A minibinder for a PqqD family protein, one step at a time

The most distinctive residue on this site is an arginine, the only positively charged residue among those the binder touches, set in a strand among mostly greasy neighbors. The target is a PqqD family protein from Bacillota, perhaps a single domain of it. The structures and binding outcomes in this document are computational predictions, not laboratory measurements.

Target sequence: MIKKKGTFVLRQLMEDFILIPCGKTAETVNQVLTLSETAAFIYERAESAKTAEQLVRLVSREYQVDEEDVREDVEEILETLKTAGILEETEEKA

Starting binder, 63 residues: SRRIFSFSKFFSGFILKFNWEELFEMVKLFSKKTQLELIEILKEADSEKAEKLAKKIEEYIKN

Predicted complex (target, then binder):
Amino acid sequence: MIKKKGTFVLRQLMEDFILIPCGKTAETVNQVLTLSETAAFIYERAESAKTAEQLVRLVSREYQVDEEDVREDVEEILETLKTAGILEETEEKA
Amino acid sequence: SRRIFSFSKFFSGFILKFNWEELFEMVKLFSKKTQLELIEILKEADSEKAEKLAKKIEEYIKN
């Protein structure tokens, strides 16, 4: 299960998106993130999709590309979002 | 140019992190339109650091 961590403002800037910490998150996060369009797409849908497999399917359908062509990129983006501290993966009864 | 160009037109999936000083240096390379857009976004963040950067960009544009 995937959940968003912290509070951020997400807005499009040029062809990419910018994620700016706000509220209590701004007290501990001193960095701004830029997300590609696809990374923002994944970030916004990660909680409802719940799994990397479902996100791969959603990306495949949205951009009209084969799942095999994007699987590694989606998984890498998810890992990067988790490492950045804006997504976390939890067991349902962890 | 931006830091990294996508090498796939279907998927340009990368995330870059910038501290506030690094972000300002990148902002200097943006068009005035993009700089103004970023100022508005920074003001939405309700953050002292974001507001400080917004003012810094405003001063940069003035010069």
């Amino acid at each position: 299960m995937i959940k968003k961590k912290g509070t951020f403002v997400l807005r499009q800037l040029m062809e990419d998106f910018i994620l700016i910490p706000c509220g209590k998150t701004a007290e501990t996060v001193n960095q701004v993130l830029t997300l590609s369009e696809t990374a923002a797409f994944i970030y916004e849908r990660a909680e409802s999709a719940k799994t990397a497999e479902q996100l791969v399917r959603l990306v495949s359908r949205e951009y009209q590309v084969d799942e095999e062509d994007v699987r590694e990129d989606v998984e890498e983006i998810l890992e990067t979002l988790k490492t950045a501290g804006i997504l976390e993966e939890t067991e349902e009864k962890a | 140019s931006r830091r990294i160009f996508s090498f796939s037109k279907f998927f340009s999936g990368f995330i870059l992190k910038f501290n506030w000083e690094e972000l300002f240096e990148m902002v200097k390379l943006f068009s005035k339109k993009t700089q103004l857009e970023l100022i508005e976004i920074l003001k939405e963040a309700d953050s002292e650091k974001a507001e400080k950067l917004a003012k810094k960009i405003e001063e940069y544009i003035k010069n």

That arginine is the target's R11, and the binder's E44 meets it with a salt bridge. Nearby, the binder's I41, L42 and A45 cover the target's I18 and I20. The binder's strand, I15 to F18, lines up with the target's V32 to L35, while its F11 reaches the helices around T38, D73 and I77. Each step below tests replacements on the parent sequence, the best design so far.

Step 1: What do K17→H/F18→K do in the binder's strand?
Result: The pair is expected to hurt binding badly, and the parent sequence stays. K17 lies along the target's Q31, L33 and A84; F18 pairs with V32 through its backbone and covers T34. With the replacements, no dependable docked arrangement emerges. One likely factor is the new charge at position 18, beside V32.

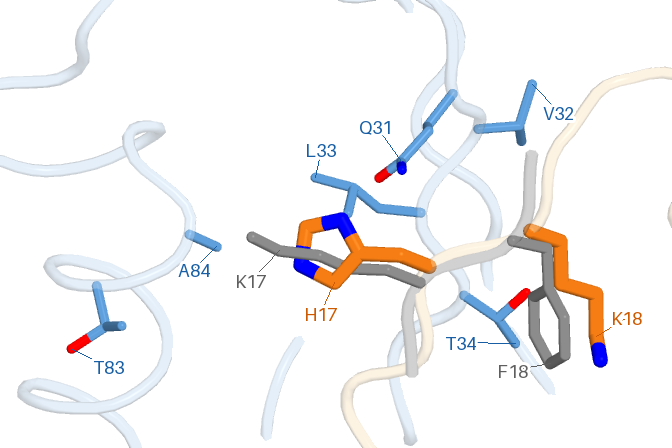
K17→H/F18→K, old side chains in gray and new in orange, near the target's Q31, V32, L33, T34, T83 and A84 in blue. The close-ups each come from a single predicted structure, whose polar contacts are dashed; the text counts only contacts that most of the models share.

Step 2: Can smaller or less charged side chains serve at the strand and its edges, with R2→M/K17→T/N19→S?
Result: Little change in affinity is expected, so the parent sequence stays. T17 keeps the contact with the target's L33 but loses Q31 and A84. R2 and N19 make only light contacts to begin with, near M14 and near N30 and Q31, which probably limits what their replacements can change.

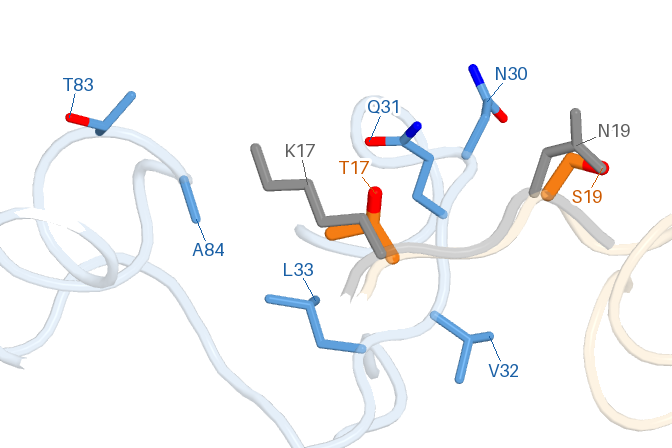
K17→T and N19→S near the target's N30, Q31, V32, L33, T83 and A84.

Step 3: How does the interface take G13→Q/F18→W/L42→N, which touch a loop, the strand and the second helix?
Result: A large loss of affinity is expected, and the parent sequence is kept. The whole pose shifts. W18 rests on the target's V32 without the former backbone pairing, and I15 loses T80 and L81. L42 used to cover I20; N42 instead meets C22 and bonds to the backbone of G23. A polar asparagine is probably a poor substitute beside greasy I20.

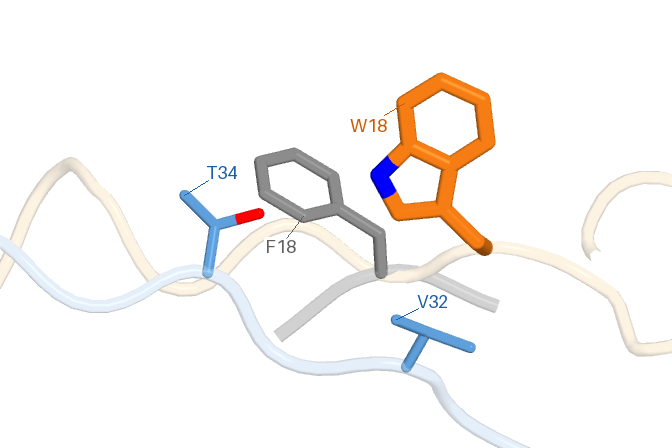
F18→W near the target's V32 and T34.

Step 4: What follows from F18→L/E37→D/K49→F?
Result: This set is expected to reduce affinity, and the parent sequence remains. L18 keeps its backbone pairing with the target's V32 but gives up T34, and D37 stays near L13 much as E37 did. K49 bonds to N30 and to the backbone of A26; F49 lies against N30 and V32 instead. A phenylalanine side chain cannot replace those hydrogen bonds, which may be part of the cost.

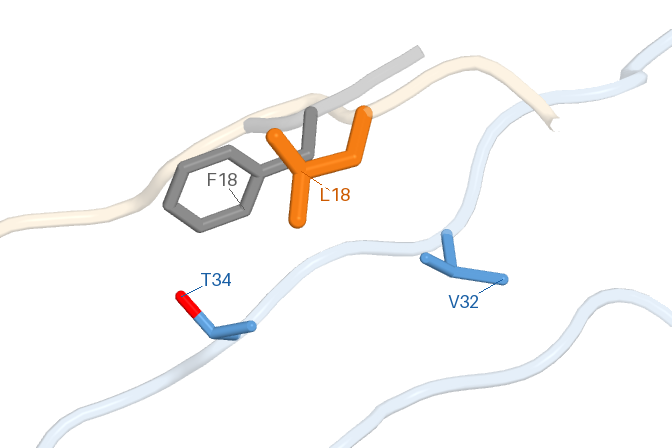
F18→L near the target's V32 and T34.

Step 5: Do F10→W/I15→L/I41→S suit the greasy parts of the site?
Result: Together they are expected to hurt severely, so nothing is carried forward. I15 covers the target's L33, L35, T80 and L81, and I41 covers R11, I18 and I20; F10 only grazes T38. The new version has no trustworthy pose to compare. Small, polar serine is a plausible weak point against I18 and I20.

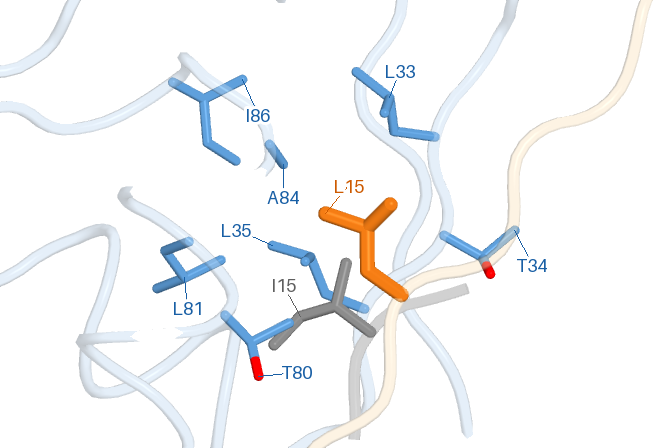
I15→L near the target's L33, T34, L35, T80, L81, A84 and I86.

Step 6: What if the salt bridge to R11 goes, in L23→F/E44→V?
Result: Affinity is expected to stay about the same, and the parent sequence is retained. F23 still covers the target's V32, as L23 did. V44 cannot form a salt bridge and merely sits near V9 and R11. Elsewhere F11 gains Y63, while F30 loses M14, I41 loses I20 and K49 loses its bond to the backbone of A26. The gains and losses may roughly cancel.

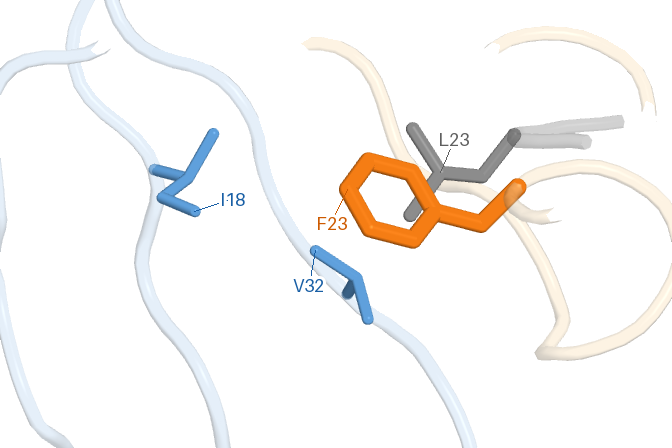
L23→F near the target's I18 and V32.

Step 7: How do L42→S/A45→L/S47→L change the end of the second helix and the loop after it?
Result: The trio is expected to reduce affinity sharply, and it is not kept. L42 and A45 both cover the target's I20, and S47 sits lightly by P21 and A26. Afterward the model offers no reliable placement. Serine at 42 is probably too small and polar to cover I20, though the other two replacements cannot be cleared.

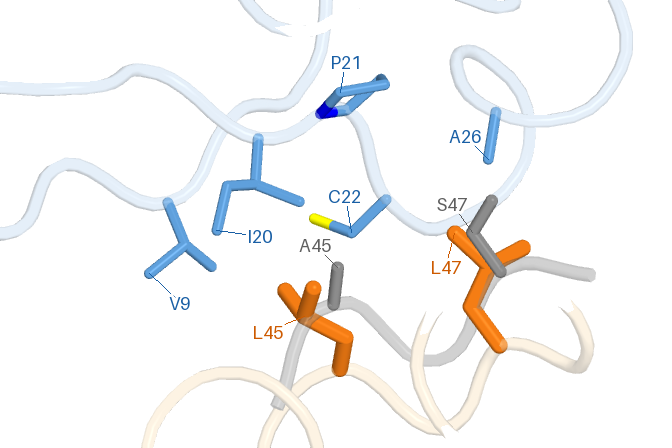
A45→L and S47→L near the target's V9, I20, P21, C22 and A26.

Step 8: Can slimmer side chains do the work, with F11→V/L42→I?
Result: The pair is expected to hurt, and the parent sequence stands. F11 spans the target's T38, D73, V74 and I77, whereas V11 only brushes D73. I42 keeps just a faint touch on I20, and I41 loses I20 too. Valine is likely too small to reach all that the phenylalanine covers.

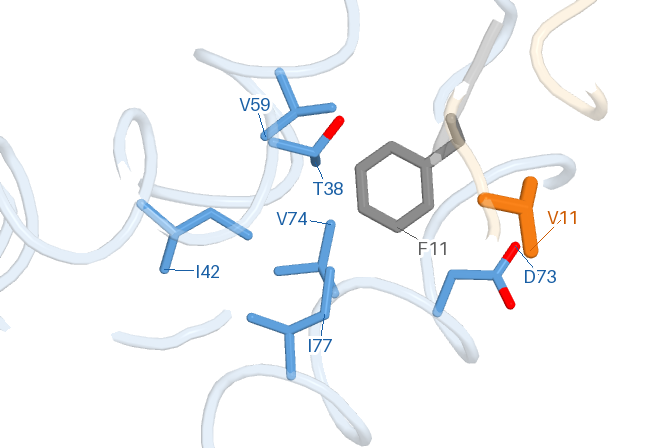
F11→V near the target's T38, I42, V59, D73, V74 and I77.

Step 9: Does position 18 need a greasy side chain, as F18→N/D46→S asks?
Result: Affinity is expected to hold about level, and the parent sequence is kept. N18 retains the backbone pairing with the target's V32 but drops T34. S46 loses a light touch on G23, F30 loses M14 and K49 loses its bond to the backbone of A26. The surviving pairing at 18, which does not rely on the side chain, may explain the tolerance.

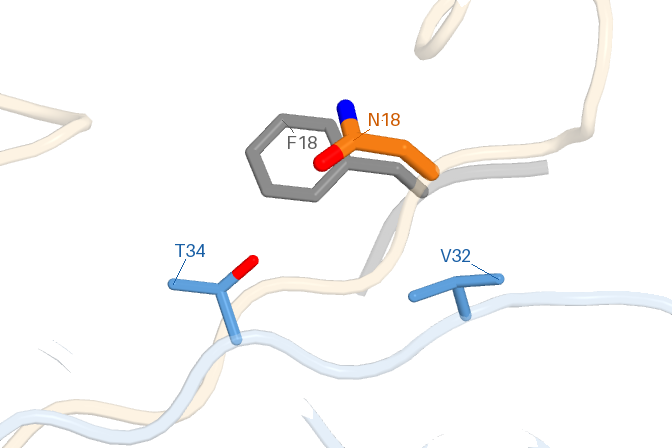
F18→N near the target's V32 and T34.

Step 10: What do F18→K/A45→N/A50→I do together?
Result: They are expected to damage binding heavily, so the parent sequence holds. F18 pairs with the target's V32 and covers T34, A45 lies on I20, and A50 only skims I20. None of these contacts can be traced in the new version, whose pose is unreliable. Polar asparagine facing I20 is one plausible problem, but the step does not separate the three.

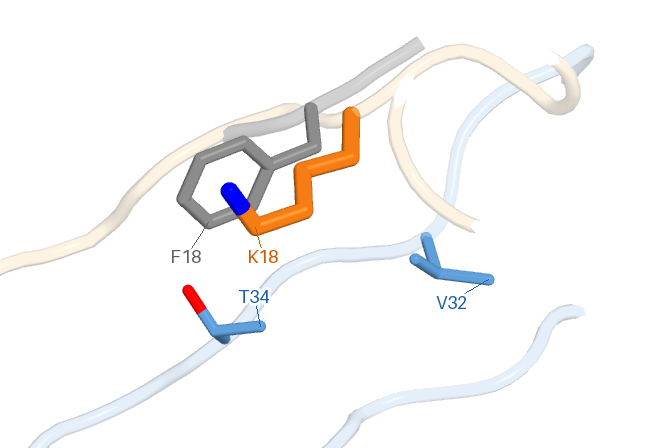
F18→K near the target's V32 and T34.

Step 11: How much side chain does the strand need, given I15→A/F18→I/K49→T?
Result: The set is expected to reduce affinity and is not adopted. A15 only grazes the target's T34, L35, T80 and L81, I18 keeps the V32 pairing, and T49 has no steady partner. The pose shifts, with F14 gaining E76 and I77 and W20 bonding to N30. Alanine is probably too small to fill the place of I15.

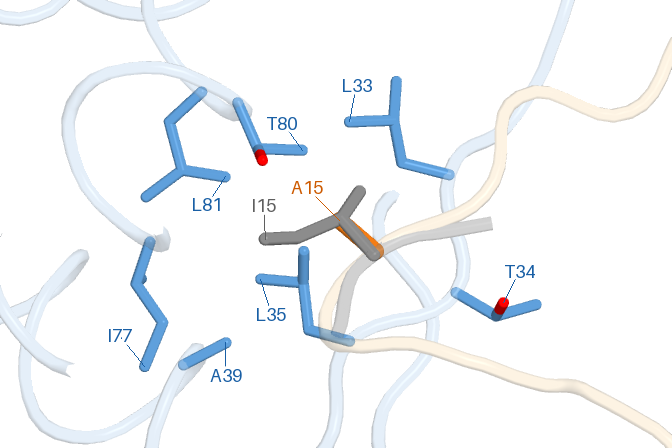
I15→A near the target's L33, T34, L35, A39, I77, T80 and L81.

Step 12: Does a larger ring help on the second helix, in L38→F/K49→L?
Result: A strong loss is expected, and the parent sequence goes on unchanged. F38 keeps the target's L13 and adds I18, but I41 loses I18 and I20, and L42 loses I20. L49 is merely close to A26 and N30, where K49 had hydrogen bonds. Crowding by the larger ring could account for the neighbors' losses.

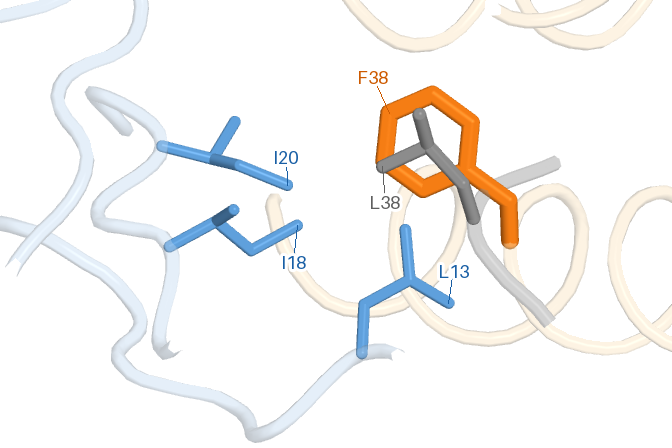
L38→F near the target's L13, I18 and I20.

Step 13: Can three contact positions change at once, with F14→V/W20→Y/A45→P?
Result: No real change in affinity is expected, and the parent sequence stays. V14 loses the backbone pairing with the target's S36. Y20 keeps V32 and adds N30, P45 keeps I20 and adds C22, and E44 now covers R11. I41 and L42 both lose I20. The new contacts perhaps offset the missing ones.

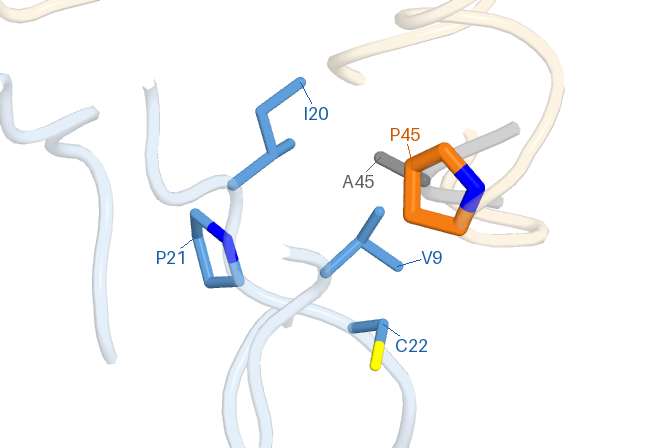
A45→P near the target's V9, I20, P21 and C22.

Step 14: What is the effect of F11→Y/L16→R/L42→F?
Result: The combination is expected to hurt greatly and is set aside. F11 covers the target's T38, D73, V74 and I77, L16 pairs with T34 through its backbone, and L42 covers I20. The new version yields no pose worth reading. Swapping greasy L16 for a charged arginine may be the harshest change, but that is only a guess.

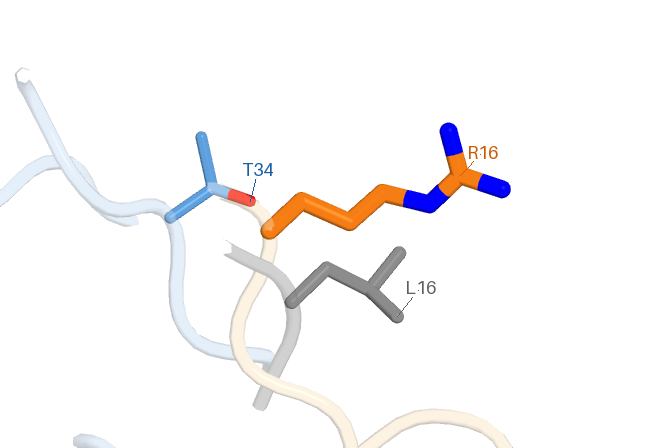
L16→R near the target's T34.

Step 15: Do F30→M/L42→E suit the area around M14 and I20?
Result: They are expected to cut affinity sharply, and the parent sequence survives. F30 rests on the target's M14 and L42 on I20; afterward the binder's position is too uncertain to assign contacts. A negative charge facing I20 is a likely liability.

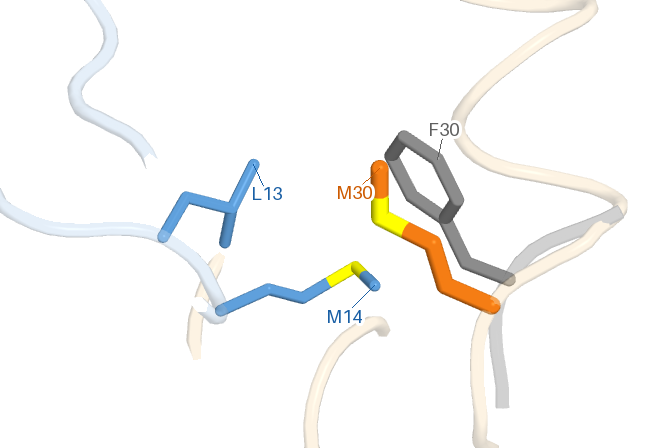
F30→M, laid onto the earlier design's pose, near the target's L13 and M14.

Step 16: What happens when two strand residues trade shape but stay greasy, with L16→I/F18→L?
Result: The pair is expected to enhance affinity, and it becomes the new parent sequence. I16 and L18 keep their backbone pairings with the target's T34 and V32, though position 18 no longer covers T34. F14 gains D73 and I77, while K17 loses A84 and I41 loses I20. Isoleucine's branched shape generally suits strands, a possible reason for the gain.

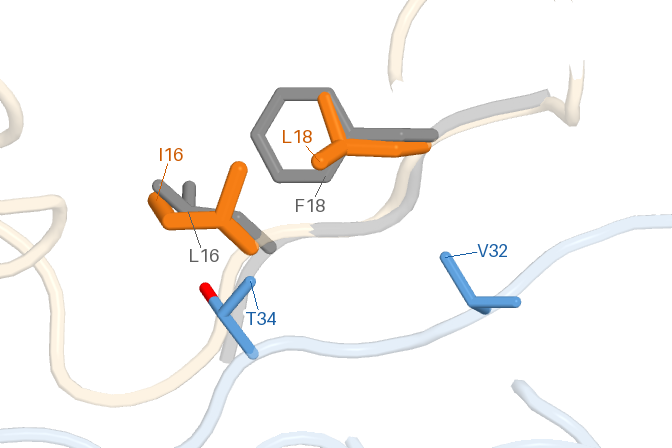
F18→L and L16→I near the target's V32 and T34.

Step 17: On this new parent sequence, is the F14 side chain needed, as G13→A/F14→G asks?
Result: The change is expected to hurt, and it is not kept. G14 holds the backbone pairing with the target's S36 but loses D73, E76 and I77. I15 also loses A39 and I77, and D46 loses its pairing with G23. Position 13 has no steady contact before or after. Glycine has no side chain to cover the helix, the probable cause.

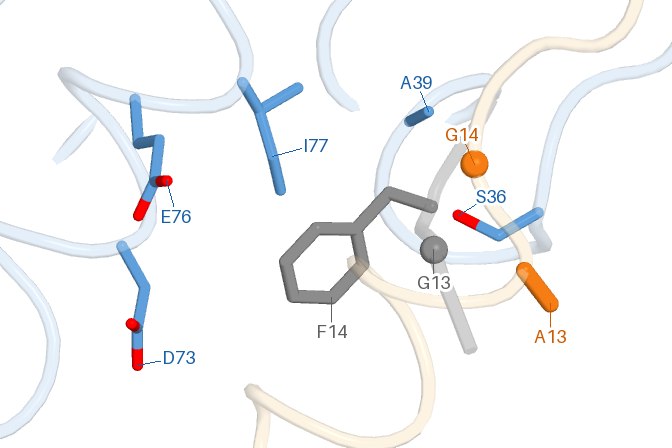
F14→G and G13→A near the target's S36, A39, D73, E76 and I77.

Step 18: Could a lysine near the acidic D73 and E76 pay off, in F14→K/I41→Y/L42→Y?
Result: The trio is expected to be very damaging, and the parent sequence stays. F14 covers the target's D73, E76 and I77, I41 covers R11 and I18, and L42 covers I20. No credible pose remains to show whether K14 meets either acid. The bulkier, more polar tyrosines may fit poorly where I41 and L42 sat.

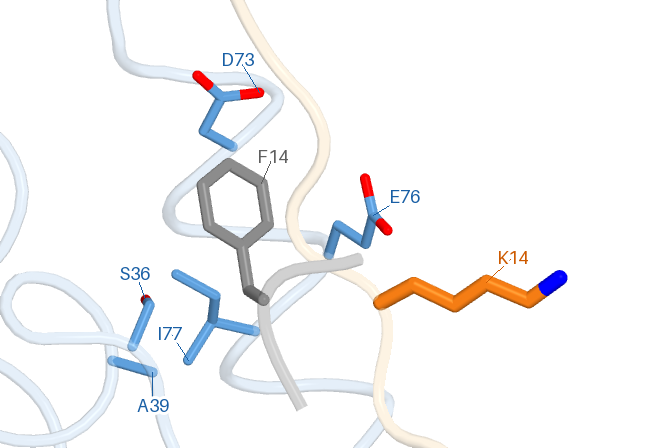
F14→K, laid onto the earlier design's pose, near the target's S36, A39, D73, E76 and I77.

Step 19: What do R3→S/K17→I/S47→T bring to two loops and the strand?
Result: Together they are expected to help, and they are carried forward. S3 forms a hydrogen bond with the target's D16, where R3 had no steady contact. I17 keeps Q31 and adds L33, and T47 settles on C22 and A26. W20 loses P21 and D46 loses G23. Uncharged isoleucine probably suits L33 better than lysine, but the three are not tested apart.

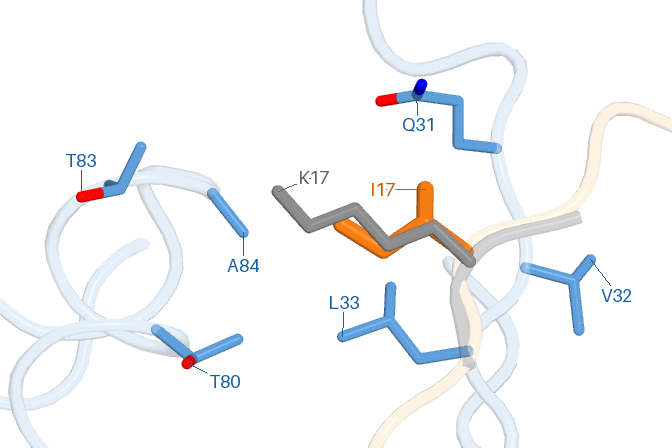
K17→I near the target's Q31, V32, L33, T80, T83 and A84.

The last parent sequence is the best overall, with a large predicted gain over the start. It carries R3→S, L16→I, K17→I, F18→L and S47→T.

Final binder: SRSIFSFSKFFSGFIIILNWEELFEMVKLFSKKTQLELIEILKEADTEKAEKLAKKIEEYIKN

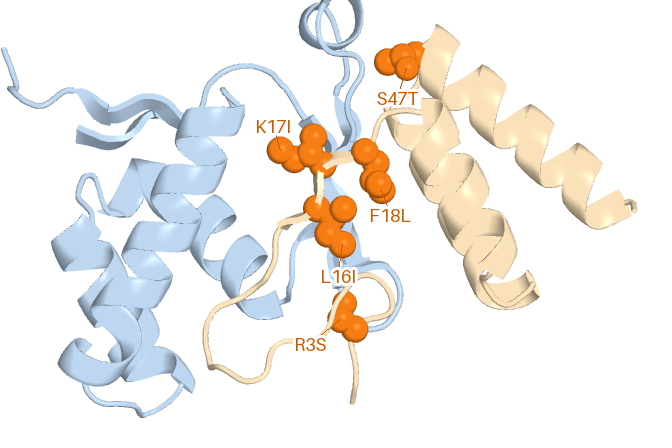
The whole final complex, target in pale blue and binder in pale orange, with the side chains that differ from the start as orange spheres.

What does this target want from a binder? The predictions favor a strand, with the loop just before it, that pairs by its backbone with the target's V32, T34 and S36 and carries greasy side chains. Isoleucine is the best choice seen at 15, where leucine and alanine both appear in losing sets. At 16 and 17 isoleucine also looks good, though always alongside other changes. Position 18 tolerates asparagine, and leucine appears in both a winning and a losing set; lysine there is best avoided, as both sets containing it fare very badly.

Around the strand, phenylalanine is favored at 11 and 14, facing the target's helices, although valine at 14 passes in one mixed set. On the second helix, I41 and L42 should stay as they are over I18 and I20: every set that changes either one is predicted to lose, whether the newcomer is polar, charged or aromatic, or even isoleucine at 42. Leucine is the safer choice at 38. Keep lysine at 49, where its hydrogen bonds to N30 and A26 have no good substitute among the sets tried. The salt bridge from E44 to R11 looks useful but not essential, since one set without it holds level. Most of these lessons come from combined replacements, so they are leads to test one at a time.